Editing an antibody Fv against Campylobacter Cpp29

The target is Cpp29 from Campylobacter: MLGTRFELDEEKILRENEYDLEDIYAKIEELATKRAGLTKVSKNHYEFRGEKNAQAHLGILVFNCLKHCDWFAKNVKTWEWLGDSNDENYVGDLIALFKKDKENVIWQ

The starting Fv is numbered sequentially along each chain, with its residues marked VH or VL: VH: EVQLLESGGGLVQPGGSLRLSCAASGFTLSSYSMSWVRQAPGKGLEWVSTILDVGDMSYDAESVKGRFTISRDNSKNTLYLQMNSLRAEDTAVYYCAKQPVYDDGSSGYYYEFPWGQGTLVTVSS VL: QSALTQPRSVSGSPGQSVTISCTGTRSDVGRLLFVSWYQQHPGKAPKVIIYDVSKRPSGVPDRFSGSKSGNTASLTISGLQAEDEADYYCSAVTNDGDLFGGGTKVTVL

The predicted pose of the binder on its target:
Amino acid sequence: MLGTRFELDEEKILRENEYDLEDIYAKIEELATKRAGLTKVSKNHYEFRGEKNAQAHLGILVFNCLKHCDWFAKNVKTWEWLGDSNDENYVGDLIALFKKDKENVIWQ
Amino acid sequence: EVQLLESGGGLVQPGGSLRLSCAASGFTLSSYSMSWVRQAPGKGLEWVSTILDVGDMSYDAESVKGRFTISRDNSKNTLYLQMNSLRAEDTAVYYCAKQPVYDDGSSGYYYEFPWGQGTLVTVSS
Amino acid sequence: QSALTQPRSVSGSPGQSVTISCTGTRSDVGRLLFVSWYQQHPGKAPKVIIYDVSKRPSGVPDRFSGSKSGNTASLTISGLQAEDEADYYCSAVTNDGDLFGGGTKVTVL
């Protein structure tokens, strides 16, 4: 089953006090459900899984939404893509992927 | 300055194959979700296939599934569409396009959503 | 047949407003996600004029506006001008993939 998971730098978020931590989690869930069409399948704030047409919906959350959110990029510690058409146990490092793009100032 | 340029179209018989190319300039193609969209003469736009930024993951329109394969070559900054088992109804201008993104203004980043000029594929006996 | 339904044509006089609807009509289409609108003049490639339901790219006039209510998205062109005469397509992510509507021809009278 395809998915994505992340860990926020909660200590940084609380220390800097630019954003309320629960507001960040609520925004991520809004993007995941309303914009990307994913269903929350657990109470876990840190992991989202796709069902039917999972590549499209997870692609929207990861590549069309969160990748372009400065508030997410500067506060995420780990961010992984889960699963591959050839290996359901595949884990890809999304932060490393996005840092390779020199044009994307958000992730530099 | 951001541009997409399609090529590889032409005349082919039913059952034949073609490979379309889409050369990107002004941005790193592999860092974005990219799509092929086609338009039959006098008809509307029809989505064909999308490739994601990670793991060469892709998804296809039902009408082309199993016959067309989207791919990319990062060293050439080029997107491809391998079309096999072509049918008359595949006759169209084929465009490559960079997918639109969510923009809440937080990034300060300017987004461009280029489409290429298209390349014509004609499938005819 | 397109799973996203648009009217075939709309028309208006210069200065008027026109609205184009885009509706998911099949139950298996699901929700319309990440709605975008494209303008296409004859012989030209499509151009994004609205993305993420209501956002305009740089250089698109503010007389173009987008909205969504339920399973229907709308594009409104206010202050209609001759250069707005074109075909317009909606696109959305659906349970069936990245679908386009059938297109709407806008005629400026």

All structures and binding effects here are computed, not measured.

The first candidate is VH Ser33Phe + VL Asp96Phe. The serine only grazes the target's Phe63 and Asn64, and the aspartate has no steady contact. Predicted binding is much weaker than for the starting design, which remains the reference. VH Phe33 lies against target Gly59, Phe63 and Asn64, but neighboring contacts disappear, perhaps through crowding. VL Phe96 finds no partner.

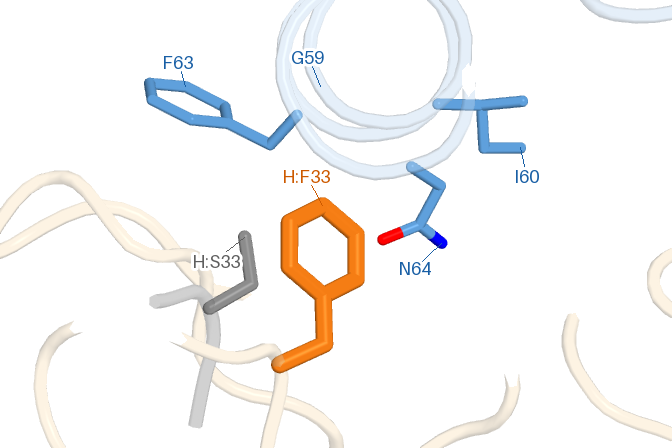
VH Ser33Phe near target Phe63 and Asn64, with the old side chain gray, the new one orange and target residues blue. The close-ups each come from a single predicted structure, whose polar contacts are dashed; the discussion ignores those that don't recur across predictions.

In VH Tyr111Phe + VL Asp52Glu, the tyrosine packs against and hydrogen-bonds to target His68, while the aspartate forms a salt bridge with target Arg35. The pair comes out far behind in the prediction. VL Glu52 keeps the bridge but loses its packing on Arg35, and VH Phe111 leaves His68 altogether, suggesting that the hydroxyl held the ring in place.

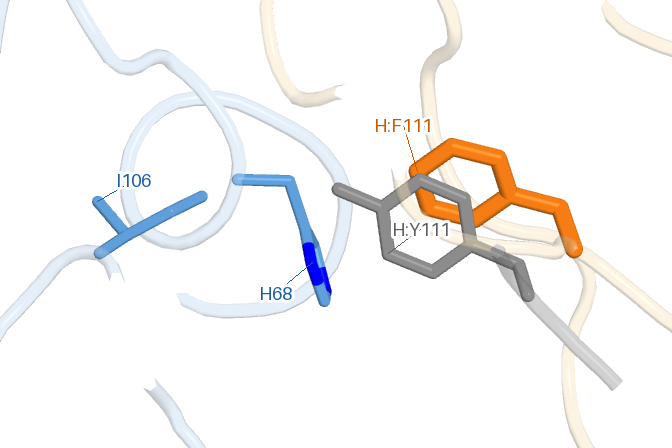
VH Tyr111Phe with target His68 and Ile106.

Next comes VH Tyr109His + VL Asn95Ile. The tyrosine rests on target Val105, and the asparagine brushes target Lys52, Asn53 and His57. The edits are predicted to be harmless but bring no gain, so the reference stands. VL Ile95 gains packing and a backbone hydrogen bond with His57, while VH His109 loses Val105. These changes may offset each other.

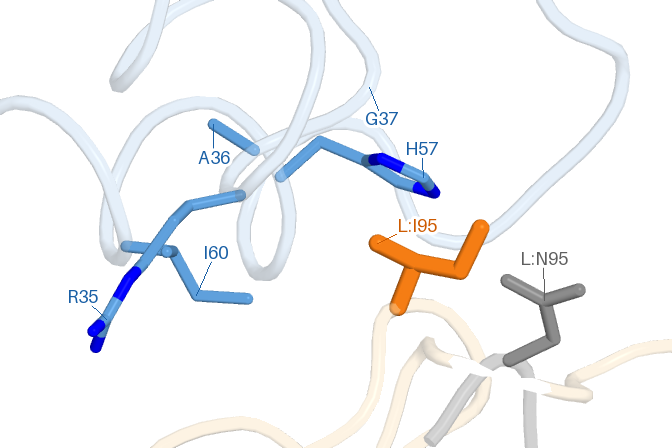
VL Asn95Ile near target His57 and Ile60, with the old binder laid onto the new pose.

VH Met57Phe + VH Gln99Met replaces a methionine touching target Leu2, Gln55 and Trp81, and a glutamine at the edge of target Asn64. Predicted binding is about the same, and neither edit is kept. The pose shifts, VH Phe57 settles on target Asp84, and VH Met99 has no steady partner. The interface seems to rearrange without benefit.

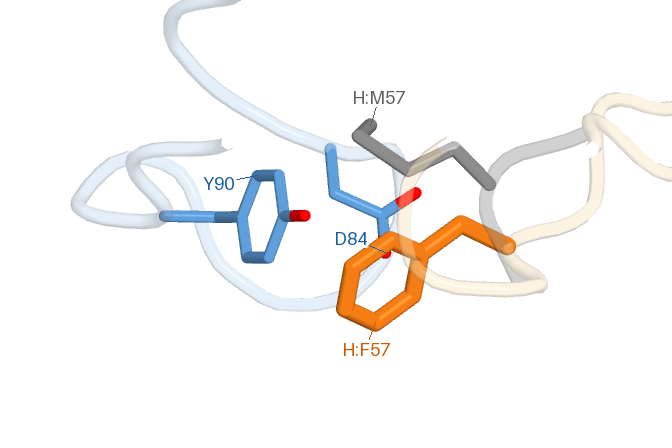
VH Met57Phe near target Asp84 and Tyr90, with the old binder laid onto the new pose.

VH Leu52Pro + VH Tyr59Thr alters two residues that pack against target Gln55. The leucine also touches target Phe63 and Trp81, and the tyrosine target Ala56. The modelled interaction gets weaker. VH Pro52 retains only Phe63, and VH Thr59 hardly reaches Gln55, so the shorter side chains probably leave this surface poorly covered.

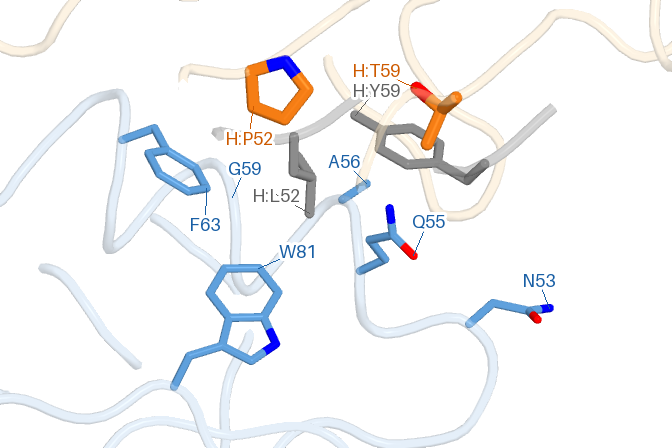
VH Leu52Pro + VH Tyr59Thr with target Gln55, Ala56, Phe63 and Trp81.

In VH Ser31Asp + VL Val93Ile, the serine makes a backbone hydrogen bond to target Lys67, and the valine sits on target Ile60. This combination is predicted to be harmful. VL Ile93 extends to target Ala56, but VH Asp31 loses the bond and lies near target Asp101. Repulsion between the carboxylates is a plausible cause, although VH Tyr111 also leaves target His68.

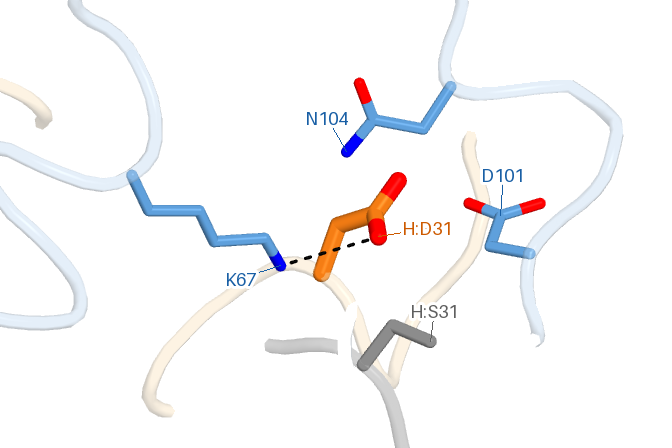
VH Ser31Asp with target Lys67 and Asp101.

VL Phe34Glu + VL Val93Ile pairs the same valine edit with replacement of a ring that packs against target Ile60 and Asn64. The candidate comes out ahead in the prediction and becomes the reference. Both new residues touch Ile60, and VL Glu34 adds a salt bridge to target Arg35 and a hydrogen bond to Asn64. A carboxylate likely suits these polar neighbors, though neither edit is tested alone.

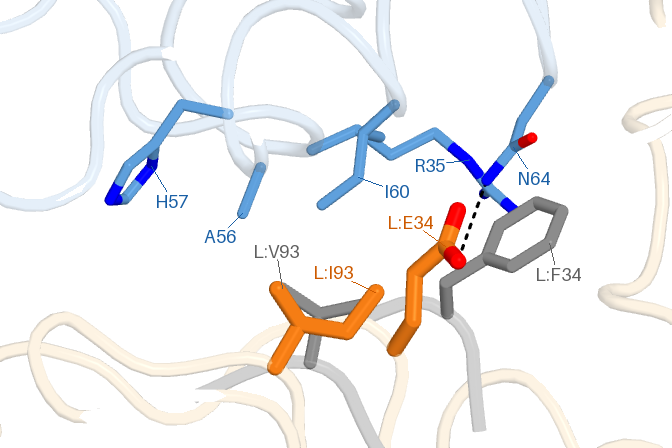
VL Phe34Glu + VL Val93Ile with target Arg35, Ile60 and Asn64.

The next candidate is VL Leu33Tyr + VL Asp98Asn. The leucine contacts target Ala36, His57 and Ile60, while the aspartate has no steady partner. Predicted binding is stronger, and both edits join the reference. VL Tyr33 lies over target Ala36, Gly37 and His57, where the small residues may leave room for a broad ring. VL Asn98 hydrogen-bonds to target Asn53, which could also contribute.

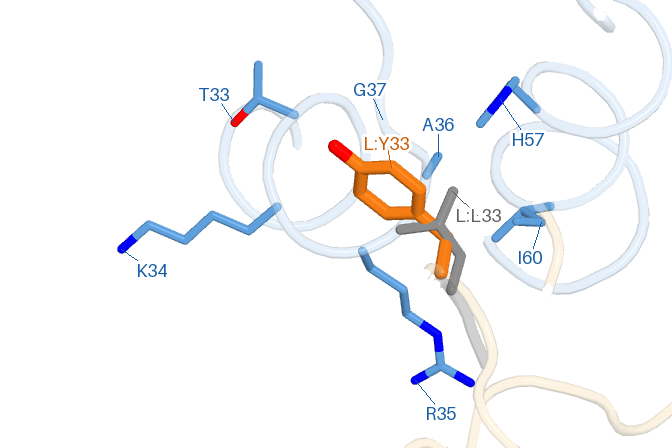
VL Leu33Tyr with target Ala36, Gly37 and His57.

In VH Pro100Thr + VL Thr94Ile, the proline skims target Asn64 and the threonine makes a backbone hydrogen bond to target Asn53. The modelled interaction gets much weaker. VH Thr100 adds nothing, VL Ile94 loses the bond, and VL Asn95 and VL Asn98 lose theirs to target His57 and Asn53. The bulkier side chain may displace CDR-L3 from its polar partners.

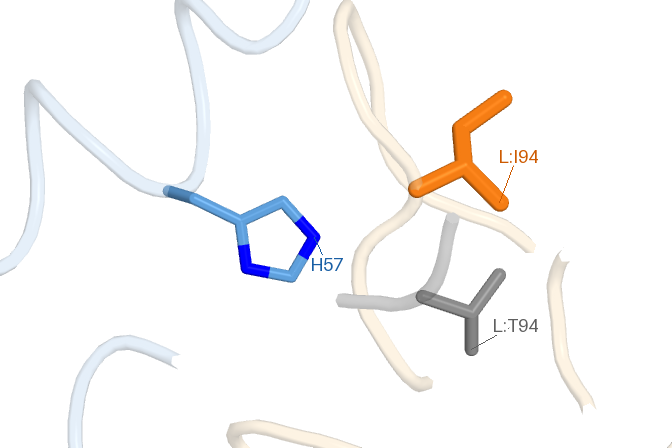
VL Thr94Ile with target His57.

VH Thr28Ala + VL Gly97Ile changes a threonine hydrogen-bonded to target Glu103 and a glycine just touching target Asn53. The pair is predicted to be very harmful. Alanine lacks the hydroxyl for that bond, and VL Ile97 makes no steady contact. VL Thr94 and VL Asn95 also lose hydrogen bonds, possibly because the loop needs glycine's conformational freedom.

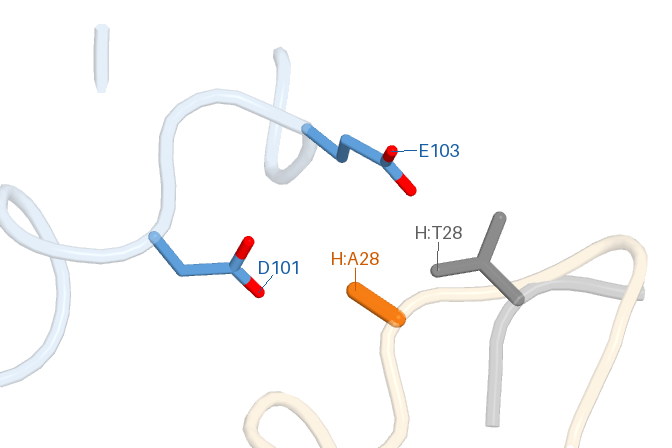
VH Thr28Ala with target Asp101 and Glu103.

With VH Tyr59Phe + VL Asp28Ile, the edits fall on a ring packed against target Gln55 and Ala56 and an aspartate with no steady contact. The prediction puts this candidate far behind. VH Phe59 keeps the same partners and VL Ile28 gains none, so the direct contacts do not explain the loss.

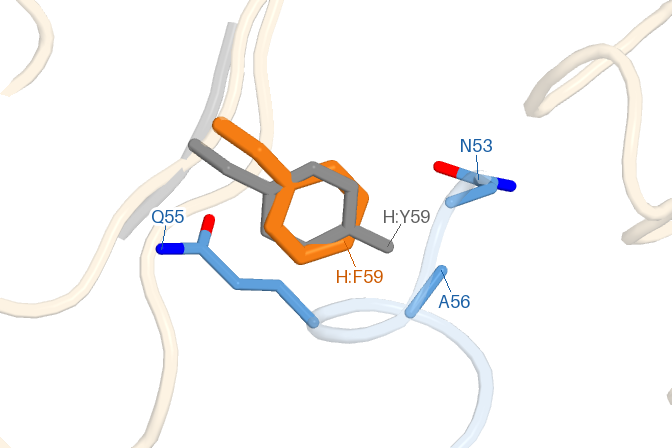
VH Tyr59Phe with target Gln55 and Ala56.

VH Leu52Met + VH Tyr102Phe follows. The leucine now touches target Gly59 and Phe63. The tyrosine packs against target Leu31, Arg35, Cys65 and Cys69, hydrogen-bonds to target Lys27, and pairs backbones with target Asn64. The edits are predicted to be helpful and are carried forward. The pose shifts: VH Met52 spans Phe63 and target Trp81, VH Phe102 moves to target Ala56 and Gly59, and VH Val101 and VH Asp103 form backbone hydrogen bonds to Asn64. The gain may lie in this reseating of CDR-H3 as a whole.

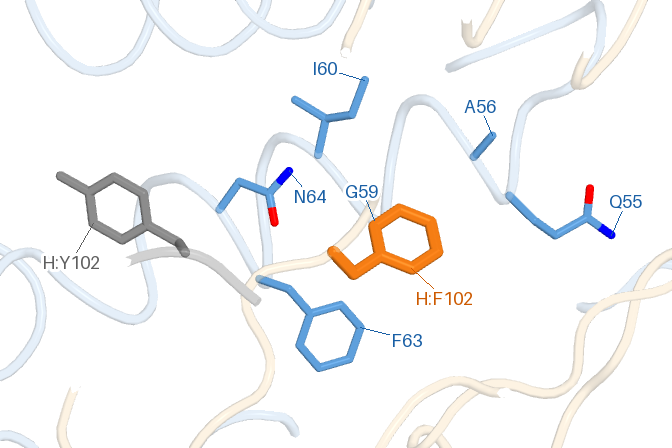
VH Tyr102Phe near target Ala56 and Gly59, with the old binder laid onto the new pose.

In VH Ser106Asn + VL Tyr33Thr, the serine hydrogen-bonds to target Asp101 and touches target Glu103. The tyrosine covers target Arg35, Ala36, Gly37, His57 and Ile60. Predicted binding is much weaker. VL Thr33 hydrogen-bonds to His57 but gives up Gly37 and Ile60. The pose shifts, VH Asn106 has no steady contact, and VH Asp103 loses its backbone bonds, so both chains may share the cost.

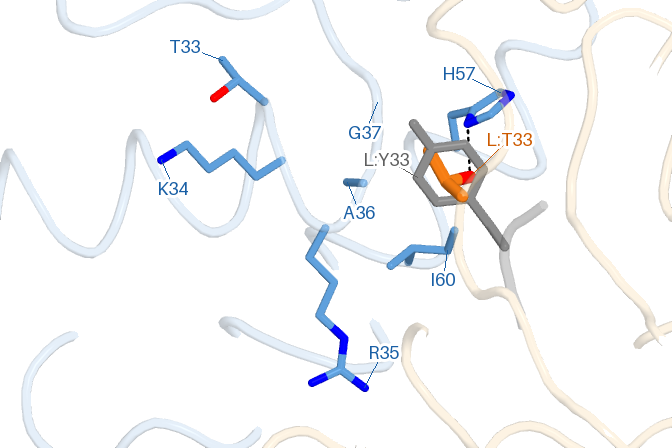
VL Tyr33Thr with target Gly37, His57 and Ile60.

VH Asp53Val + VH Val101Ile replaces an aspartate lightly touching target Phe63 and Leu97, and the valine whose backbone bonds to target Asn64. The modelled interaction weakens sharply. VH Val53 packs against Phe63 and Leu97, and VH Ile101 against Asn64 and target His68. However, the backbone bond is gone and VH Asp103 and VH Asp104 lose packing, suggesting that added hydrophobic contact cannot compensate for a disturbed CDR-H3.

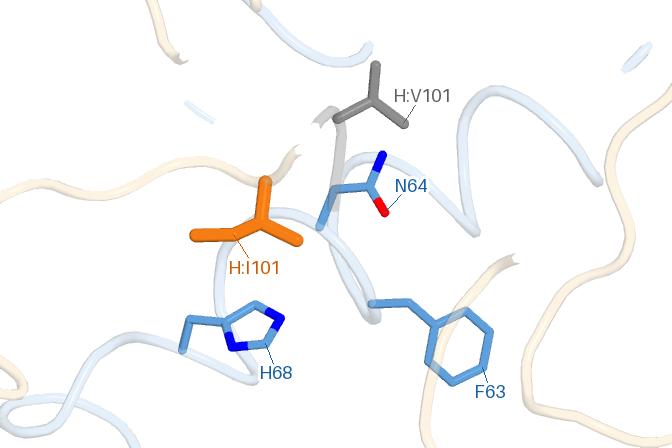
VH Val101Ile near target Asn64 and His68, with the old binder laid onto the new pose.

VL Arg31Tyr + VL Tyr33Ala edits an arginine hydrogen-bonded to the backbone of target Lys34, along with the ring beside target Gly37 and His57. The pair comes out far behind in the prediction. VL Tyr31 keeps the bond and adds packing on Lys34 and Gly37, but VL Ala33 scarcely reaches the target. The vacated space is the likelier cause.

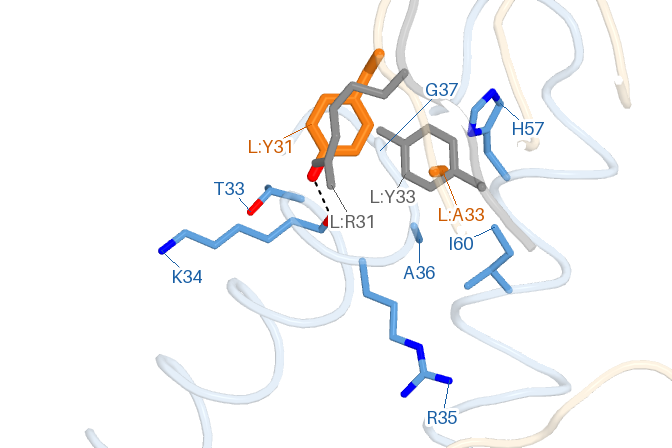
VL Arg31Tyr + VL Tyr33Ala with target Lys34, Gly37 and His57.

In VH Asp103Gln + VL Tyr33Ser, the same ring changes together with an aspartate that packs against and hydrogen-bonds to target Asn64 and His68. These edits are predicted to be very harmful. The pose shifts, and both new residues make only glancing contact. Every smaller replacement for VL Tyr33 has fared badly, which suggests the ring matters, although each came with a second edit.

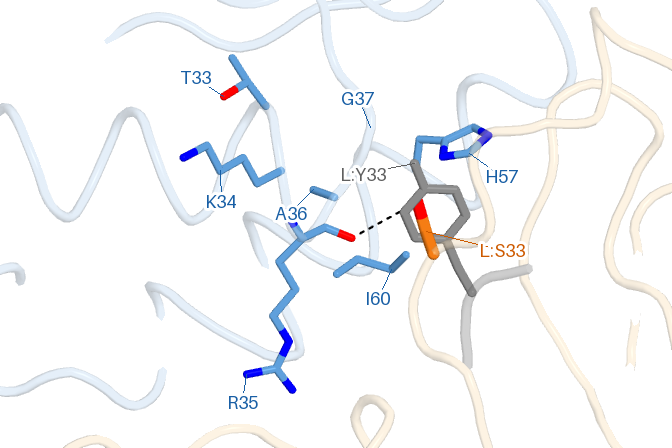
VL Tyr33Ser with target Arg35, His57 and Ile60.

The best design carries VH Leu52Met + VH Tyr102Phe + VL Leu33Tyr + VL Phe34Glu + VL Val93Ile + VL Asp98Asn. Its interface is modelled with confidence, and its predicted binding is much stronger than at the start.

Its sequence is: VH: EVQLLESGGGLVQPGGSLRLSCAASGFTLSSYSMSWVRQAPGKGLEWVSTIMDVGDMSYDAESVKGRFTISRDNSKNTLYLQMNSLRAEDTAVYYCAKQPVFDDGSSGYYYEFPWGQGTLVTVSS VL: QSALTQPRSVSGSPGQSVTISCTGTRSDVGRLYEVSWYQQHPGKAPKVIIYDVSKRPSGVPDRFSGSKSGNTASLTISGLQAEDEADYYCSAITNDGNLFGGGTKVTVL

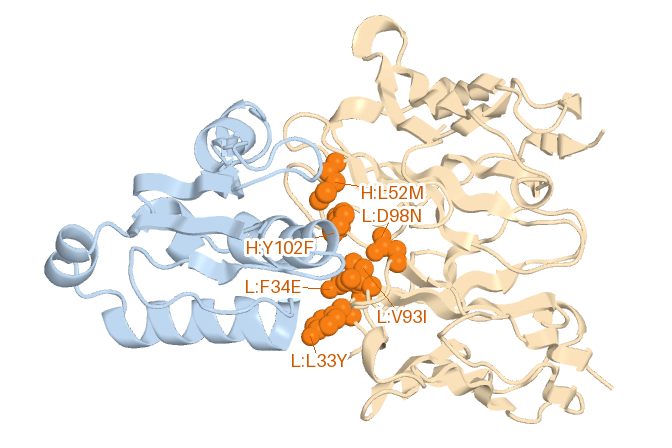
The final complex, with the target pale blue, the binder pale orange and side chains that differ from the start as orange spheres.

Against Cpp29, the predictions favor nonpolar side chains at VH 52, 54 and 57 around target Phe63, Trp81 and Tyr90, and at VH 102 and VL 93 around target Ala56, Gly59 and Ile60. They favor tyrosine at VH 59 against target Gln55, and a broad ring at VL 33 over the surface between target Arg35 and His57. That arginine is best matched by carboxylates at VL 34 and 52.

Hydrogen bonds complete the modelled interface. VH Val101, Asp103, Asp104 and Gly105 use their backbones to engage target Asn64, Lys67 and His68, and VH Ser106 reaches target Asp101. Small polar residues at VL 94, 95 and 98 meet target Asn53 and His57.

The predictions argue against shrinking VL 33 or VH 52 and 59, placing an acid at VH 31 near target Asp101, or adding bulk at VH 33, 101 and 103 or VL 94 and 97. Because the edits came in pairs, each preference is an inference, but extra packing repeatedly fails to help when the loops lose their hydrogen bonds.